The starting design was a 68-residue minibinder that sat against its target, a plasmid stabilization protein, using its first two helices and the loop between them.

Target sequence: MMAKTLIYQIKAEQDVEQAIDYYREKSKVLGNKFYHELMKSYGNISDHPAIGSNRFAYELNIPNLKTWALTDFPYIIFYIEKAEYIHIYRVLHSSRQIPSWMFES

Starting design: DKVFDSAFEVAREAKRRYGVSYTLVARLAVELAAEARGNAATREFEANGRRYRLVYTPSGDHRIFLLQ

Here is the predicted structure of the unmutated complex.
Amino acid sequence: MMAKTLIYQIKAEQDVEQAIDYYREKSKVLGNKFYHELMKSYGNISDHPAIGSNRFAYELNIPNLKTWALTDFPYIIFYIEKAEYIHIYRVLHSSRQIPSWMFES
Amino acid sequence: DKVFDSAFEVAREAKRRYGVSYTLVARLAVELAAEARGNAATREFEANGRRYRLVYTPSGDHRIFLLQ
Repeated sequence: MMAKTLIYQIKAEQDVEQAIDYYREKSKVLGNKFYHELMKSYGNISDHPAIGSNRFAYELNIPNLKTWALTDFPYIIFYIEKAEYIHIYRVLHSSRQIPSWMFES
Repeated sequence: DKVFDSAFEVAREAKRRYGVSYTLVARLAVELAAEARGNAATREFEANGRRYRLVYTPSGDHRIFLLQ
């Protein structure tokens, strides 16, 4: 199975930078661990995009929306698989309420 | 670890100066430092229709340059 290229939306990039900064301010070891787990999760999404959860697609009525939760951190990756690549839309703390307008243009 | 400090710094700089993906540059920077094994190393990549050179120096710093 060939891995698909990930395309990061601007808001997803902002989410990631803020999360890395947050954990690194607490400790550099913690922030680096978050970085490594995030990269591992992105790799899993690239290799196996269909395995992600579709719970939020139903709840938010956004077709094809998938999620991947980090194991050791309370963050969720929101993505949609396209024909040639995968769009990473957001990387949000799991405690946030996530209304559908966060994904509307 | 100084490699991660430098990698996140150059990723932030690349995003600020060129609008290039923070995630892409951070990943390339960490990988480049690991492959360099204490030596100088470079890697070229394309983003947003432009070419860039990422440089890792023996002092443990990263730099990024826009290529023509």

On the binder's first helix, F4 rested against target N32, Y35 and H36, and F8 against I20, R24 and Y35. Salt bridges joined binder D5 to target R24 and K28, R12 to E17 and D21, and K15 to E17. Binder S21, Y22 and T23 hydrogen-bonded to target E13, while R27 and V30, further along the second helix, met target M39 and Y35, respectively.

All structures and effects on binding described here were computed, not measured.

## Mutant 1: Y22->H

Y22->H, at the start of the second helix, was predicted to weaken binding greatly. The tyrosine had lain against target V16 and E17, its backbone bonded to E13. The mutant could not be placed reliably; perhaps the smaller, more polar ring covered this patch poorly.

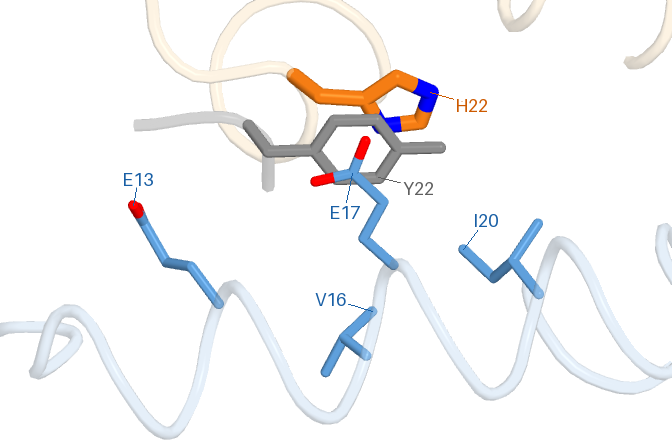
Y22->H near target E13, V16, E17 and I20, with the old side chain gray, the new one orange and target residues blue. Dashes in these pictures mark polar contacts in a single prediction; the text follows the consensus of the predictions, so the two can differ.

## Mutant 2: F8->Y

The predicted effect of F8->Y was negative. Phenylalanine had fitted among target I20, R24 and Y35, whereas tyrosine gave no dependable arrangement. The added hydroxyl may have been costly to bury.

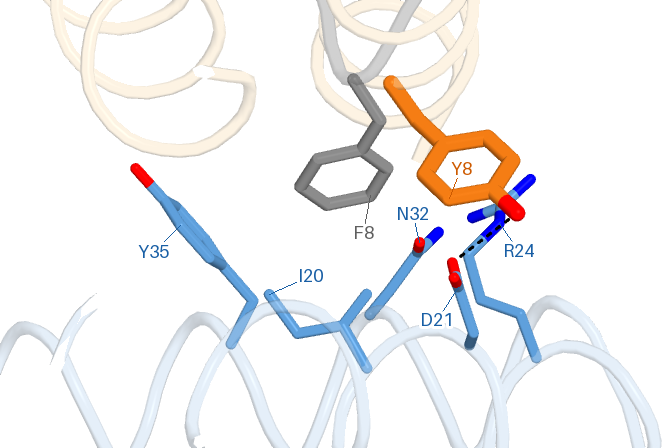
F8->Y with target I20, D21, R24, N32 and Y35.

## Mutant 3: F8->H

F8->H was computed to be unfavorable, and the binder's placement became uncertain. Histidine kept an aromatic ring but probably offered target I20 and Y35 too little nonpolar surface.

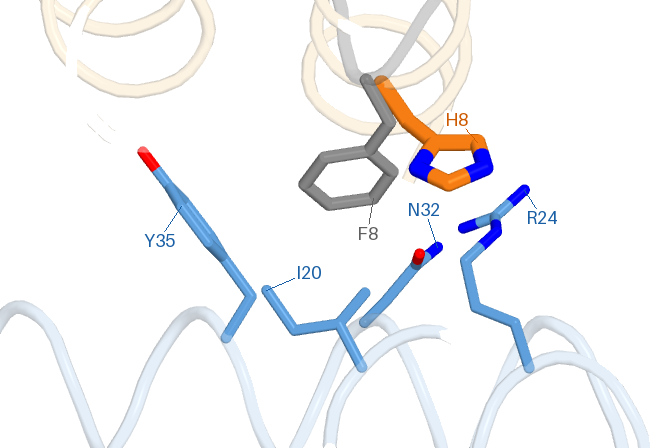
F8->H beside target I20, R24, N32 and Y35.

## Mutant 4: F8->D

With F8->D, the modelled interface deteriorated sharply, and no trustworthy structure emerged. A short carboxylate could hardly reproduce the ring's packing, and it may also have been repelled by target D21.

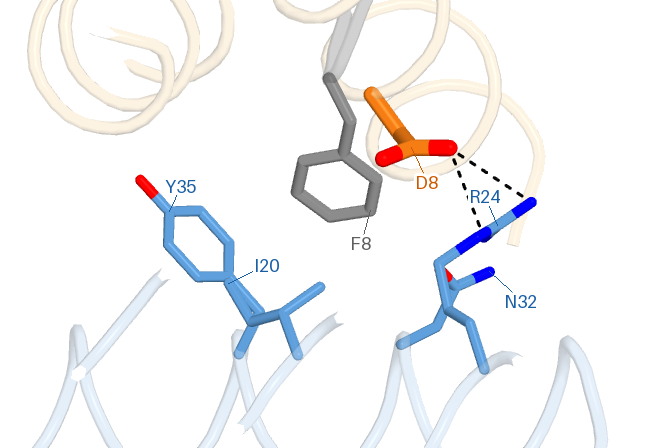
F8->D amid target I20, R24, N32 and Y35.

## Mutant 5: K15->H and A41->L

Together, K15->H and A41->L left predicted binding about the same and were not kept. H15 gave up the salt bridge to target E17 and only grazed E13, suggesting that this bridge was dispensable. Position 41, in the binder's first strand, made no lasting target contact with either side chain.

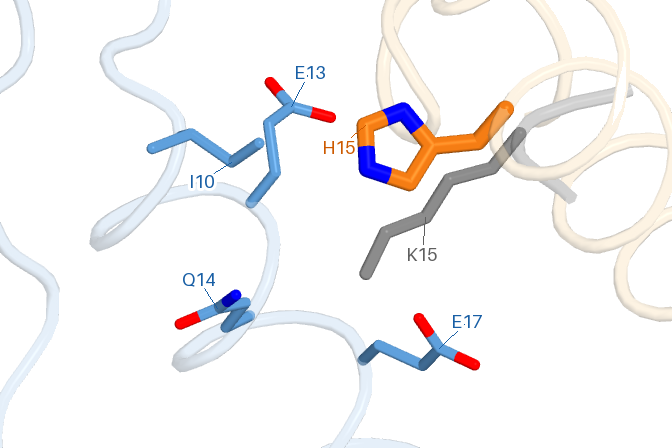
K15->H with target I10, E13, Q14 and E17.

## Mutant 6: R27->K

R27->K, in the second helix, was computed to be neutral, so the starting design stood. Lysine leaned on target M39 as arginine had, presumably because both offer a long aliphatic stem.

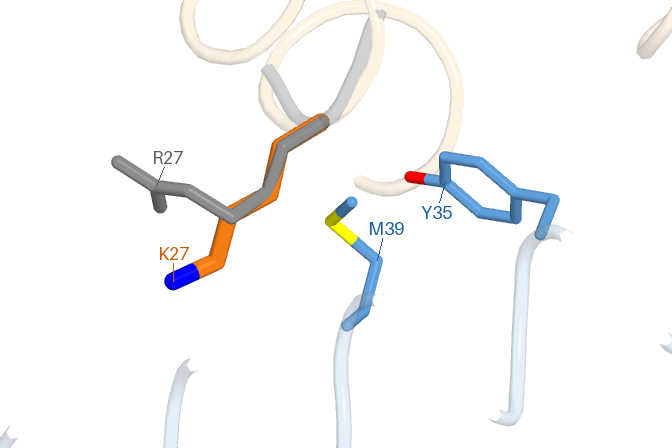
R27->K beside target Y35 and M39.

## Mutant 7: K15->M

K15->M was predicted to strengthen binding and gave the best design so far. Methionine lay against target E17, and the neighboring binder residue R16 took over the salt bridge to it. The first helix thus appeared to gain packing without sacrificing charge pairing.

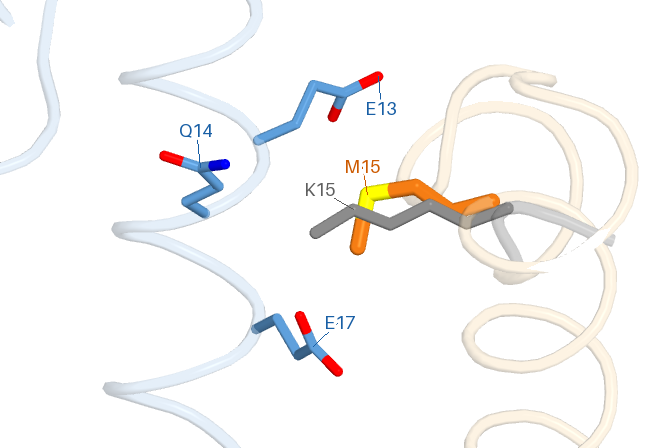
K15->M near target E13, Q14 and E17.

## Mutant 8: F8->K

In the design carrying M15, the predicted effect of F8->K was strongly negative. Lysine still touched target I20 and formed a salt bridge with D21, but lost the ring's contacts with R24 and Y35. Binder F4 left target H36 for I20 and R24, and M15 reached target I10. In this setting, the new contacts apparently did not repay the lost packing.

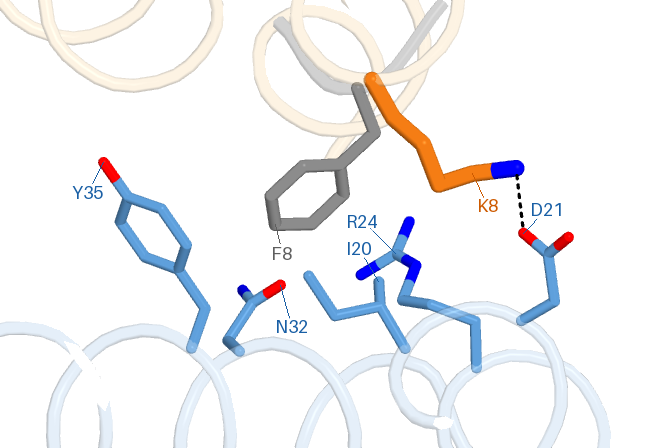
F8->K with target I20, D21, R24, N32 and Y35.

## Mutant 9: F8->D and R27->M

Combining F8->D with R27->M was computed to be highly unfavorable, leaving no reliable model of the complex. Binder R27 had only brushed target Y35 and M39 in the best design so far. F8->D had been very damaging alone and could plausibly account for the result.

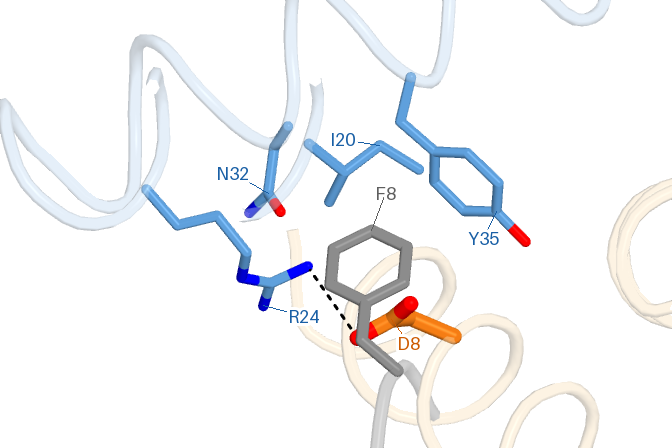
F8->D near target I20, R24, N32 and Y35.

## Mutant 10: F8->K and S21->N

F8->K with S21->N was predicted to weaken binding severely. The loop serine had hydrogen-bonded to target E13, but the mutant's position was too uncertain to show whether asparagine could do so. Since F8->K alone had fared very poorly, the loop replacement's share remained unknown.

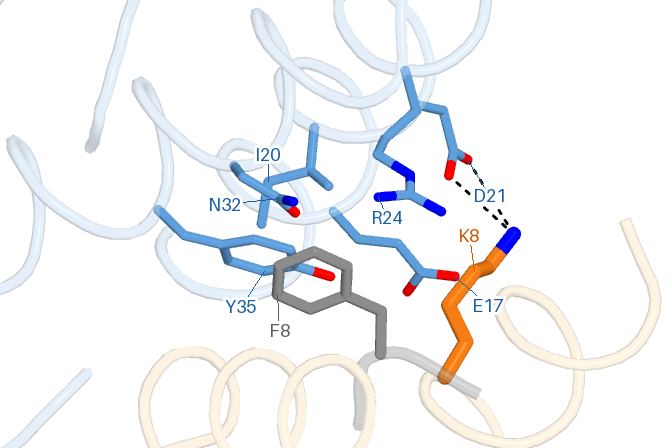
F8->K among target E17, I20, D21, R24, N32 and Y35.

## Mutant 11: A26->I

A26->I, in the second helix, had no appreciable predicted effect and was set aside. Isoleucine settled against target Y35, which alanine had scarcely reached. However, binder V30 lost its contact with that ring, and binder R12 came near the like-charged target R24, so gains and losses may have cancelled.

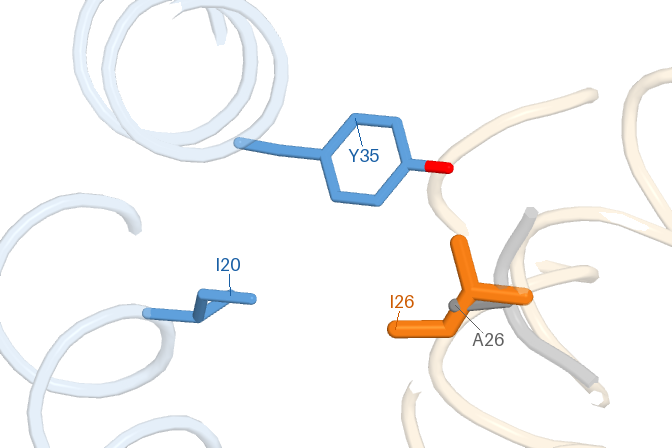
A26->I beside target I20 and Y35.

## Mutant 12: T23->R and A26->E

The modelled interface deteriorated greatly with T23->R and A26->E. Binder T23 had nestled against target Y8, M39 and Y42 while bonding to E13 through both backbone and side chain. No credible arrangement was found for the mutant. Arginine may have been too large for that site, or glutamate too polar beside target Y35; their effects were not separated.

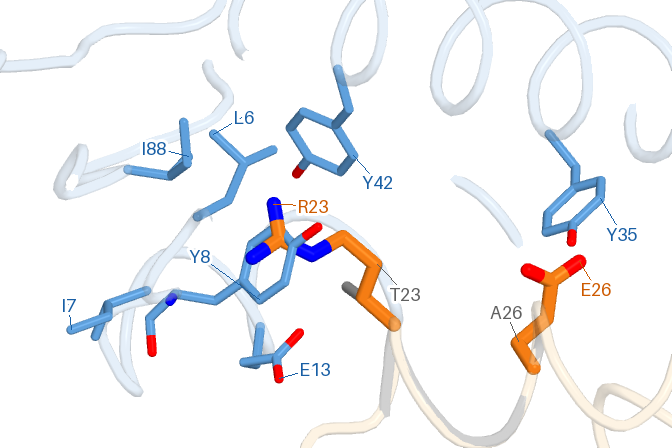
T23->R and A26->E, laid onto the earlier design's pose, with target L6, I7, Y8, E13, Y35, Y42 and I88.

## Mutant 13: A41->L

On its own, A41->L was computed to be neutral and was not adopted. Neither side chain engaged the target steadily from this strand position.

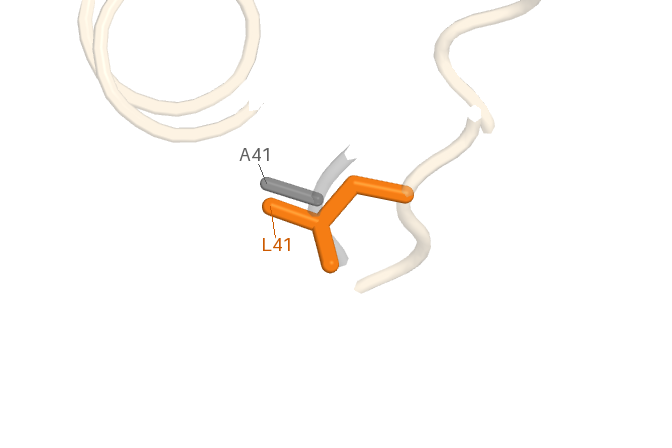
A41->L, with no target residue close enough to draw.

## Mutant 14: P58->K

Predicted binding was essentially unchanged by P58->K, and proline stayed. This binder loop position lay away from the target before and after. A new contact between binder M15 and target E13 brought no evident benefit.

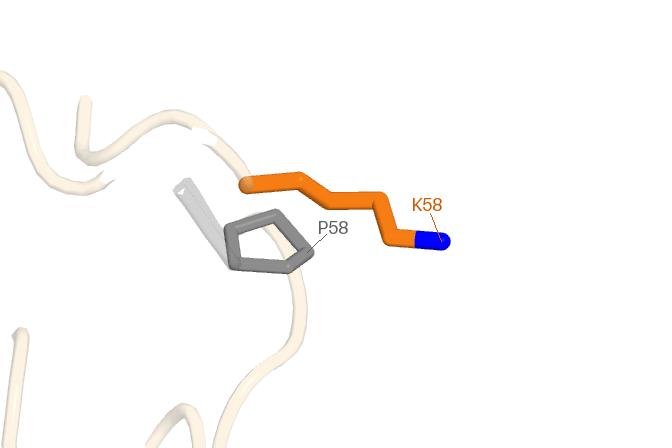
P58->K, with no target residue near enough to show.

## Mutant 15: F4->L and A26->I

With F4->L and A26->I, the modelled interface improved, and both were carried forward alongside M15. Leucine kept contact with target N32 and Y35 but released H36, while I26 again took over from binder V30 on Y35. Binder E9 gained a salt bridge to target R24, R12 approached that same positive charge, and M15 met target I10. Because A26->I alone had been neutral, the gain probably came from the smaller leucine, by itself or in concert with I26.

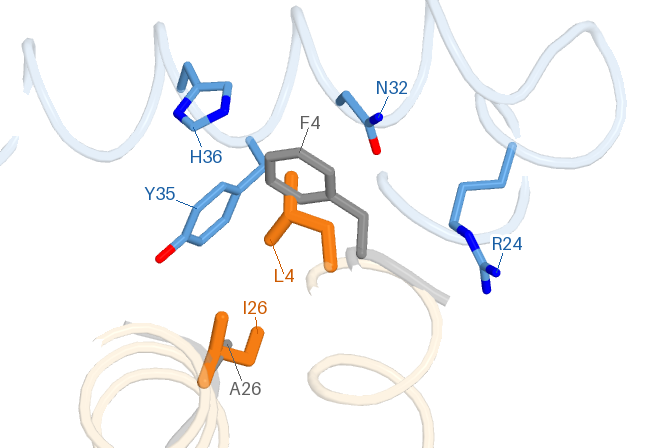
F4->L and A26->I with target R24, N32, Y35 and H36.

## Mutant 16: D5->Y

D5->Y, in the first helix, was predicted to weaken binding. Aspartate had formed salt bridges with target R24 and K28, whereas tyrosine merely rested on R24. A new hydrogen bond from binder D1 to target N32 seemingly could not offset the loss of complementary charge.

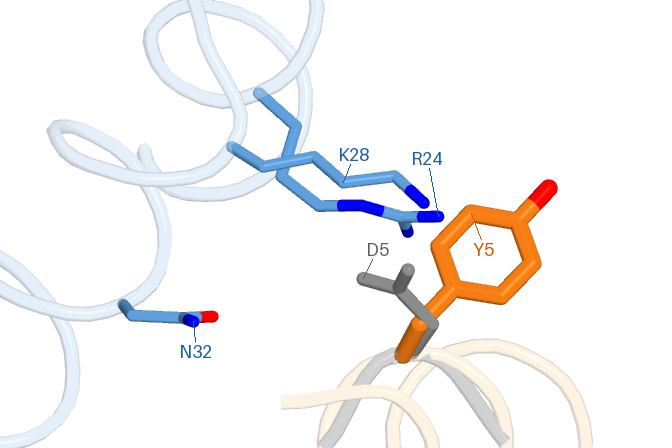
D5->Y near target R24, K28 and N32.

## Mutant 17: F8->K

In the design carrying L4, M15 and I26, F8->K was computed to be favorable and was retained. Lysine exchanged the ring's packing on target I20, R24 and Y35 for a salt bridge to D21. Binder L4 extended its contacts to target R24 and G31, and binder D1 gained a backbone hydrogen bond with R24. Binder R12 no longer sat near R24, although E9 lost its bridge to that arginine and D5 its packing against target K28.

The same replacement had been strongly unfavorable beside F4 and A26. The new neighbors probably let the helix settle in a way that made the charge pair worthwhile.

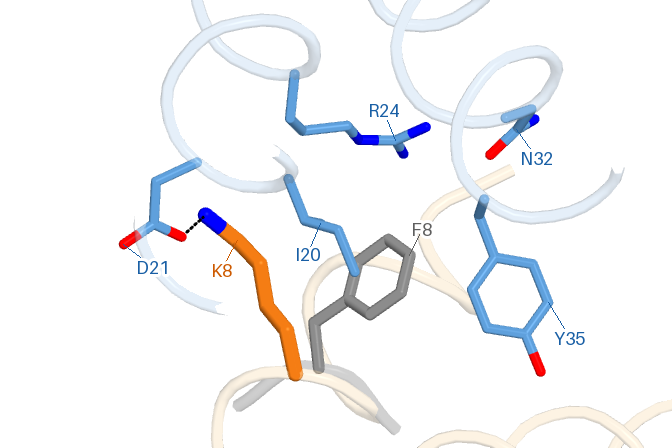
F8->K beside target I20, D21, R24, N32 and Y35.

## Mutant 18: L4->F

The reversion L4->F had a negative predicted effect, so leucine remained. Phenylalanine lost contact with target G31 and, along with binder K8, reached I20. Binder D5 lost its packing on target R24 and its salt bridge to K28. The larger ring appeared to disturb its neighbors, supporting the inference that K8 worked best with leucine at position 4.

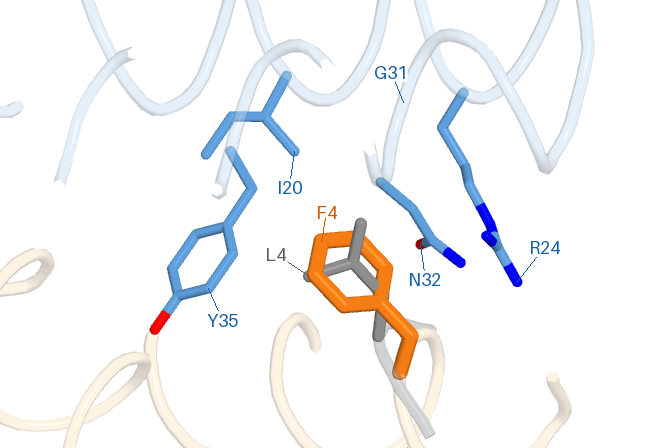
L4->F with target I20, R24, G31, N32 and Y35.

## The final design and the target's preferences

The best design overall was mutant 17, carrying F4->L, F8->K, K15->M and A26->I. Its interface was modelled with confidence, and its predicted binding was far better than that of the starting design.

Final design: DKVLDSAKEVAREAMRRYGVSYTLVIRLAVELAAEARGNAATREFEANGRRYRLVYTPSGDHRIFLLQ

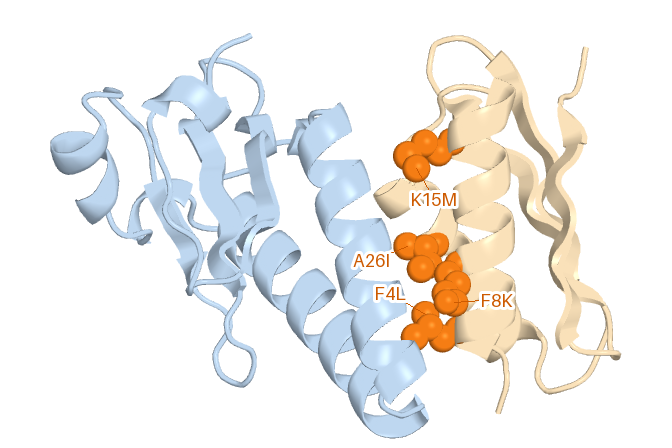
The final complex, with the target pale blue, the binder pale orange and side chains that differ from the start as orange spheres.

The predictions favored keeping binder S21, Y22 and T23 as a hydrogen-bonding anchor around target E13, with tyrosine covering V16 and threonine tucked against Y8, M39 and Y42. They also favored complementary charges along the first helix: an acid at position 5 for target R24 and K28, and bases at 12 and 16 for the acidic patch of E17 and D21. Methionine was preferred at 15, although it made no steady contact in the final complex. Target Y35 was covered by aliphatic side chains at binder positions 4, 26 and 30, with leucine preferred to phenylalanine at 4.

Position 8 depended on context: phenylalanine was the best residue tried beside F4 and A26, but lysine surpassed it beside L4 and I26. The predictions argued against aspartate, histidine or tyrosine at 8 in the original setting, histidine at 22, tyrosine at 5, and the pairing of R23 with E26. Replacements away from the interface, at 41 and 58, offered no predicted gain.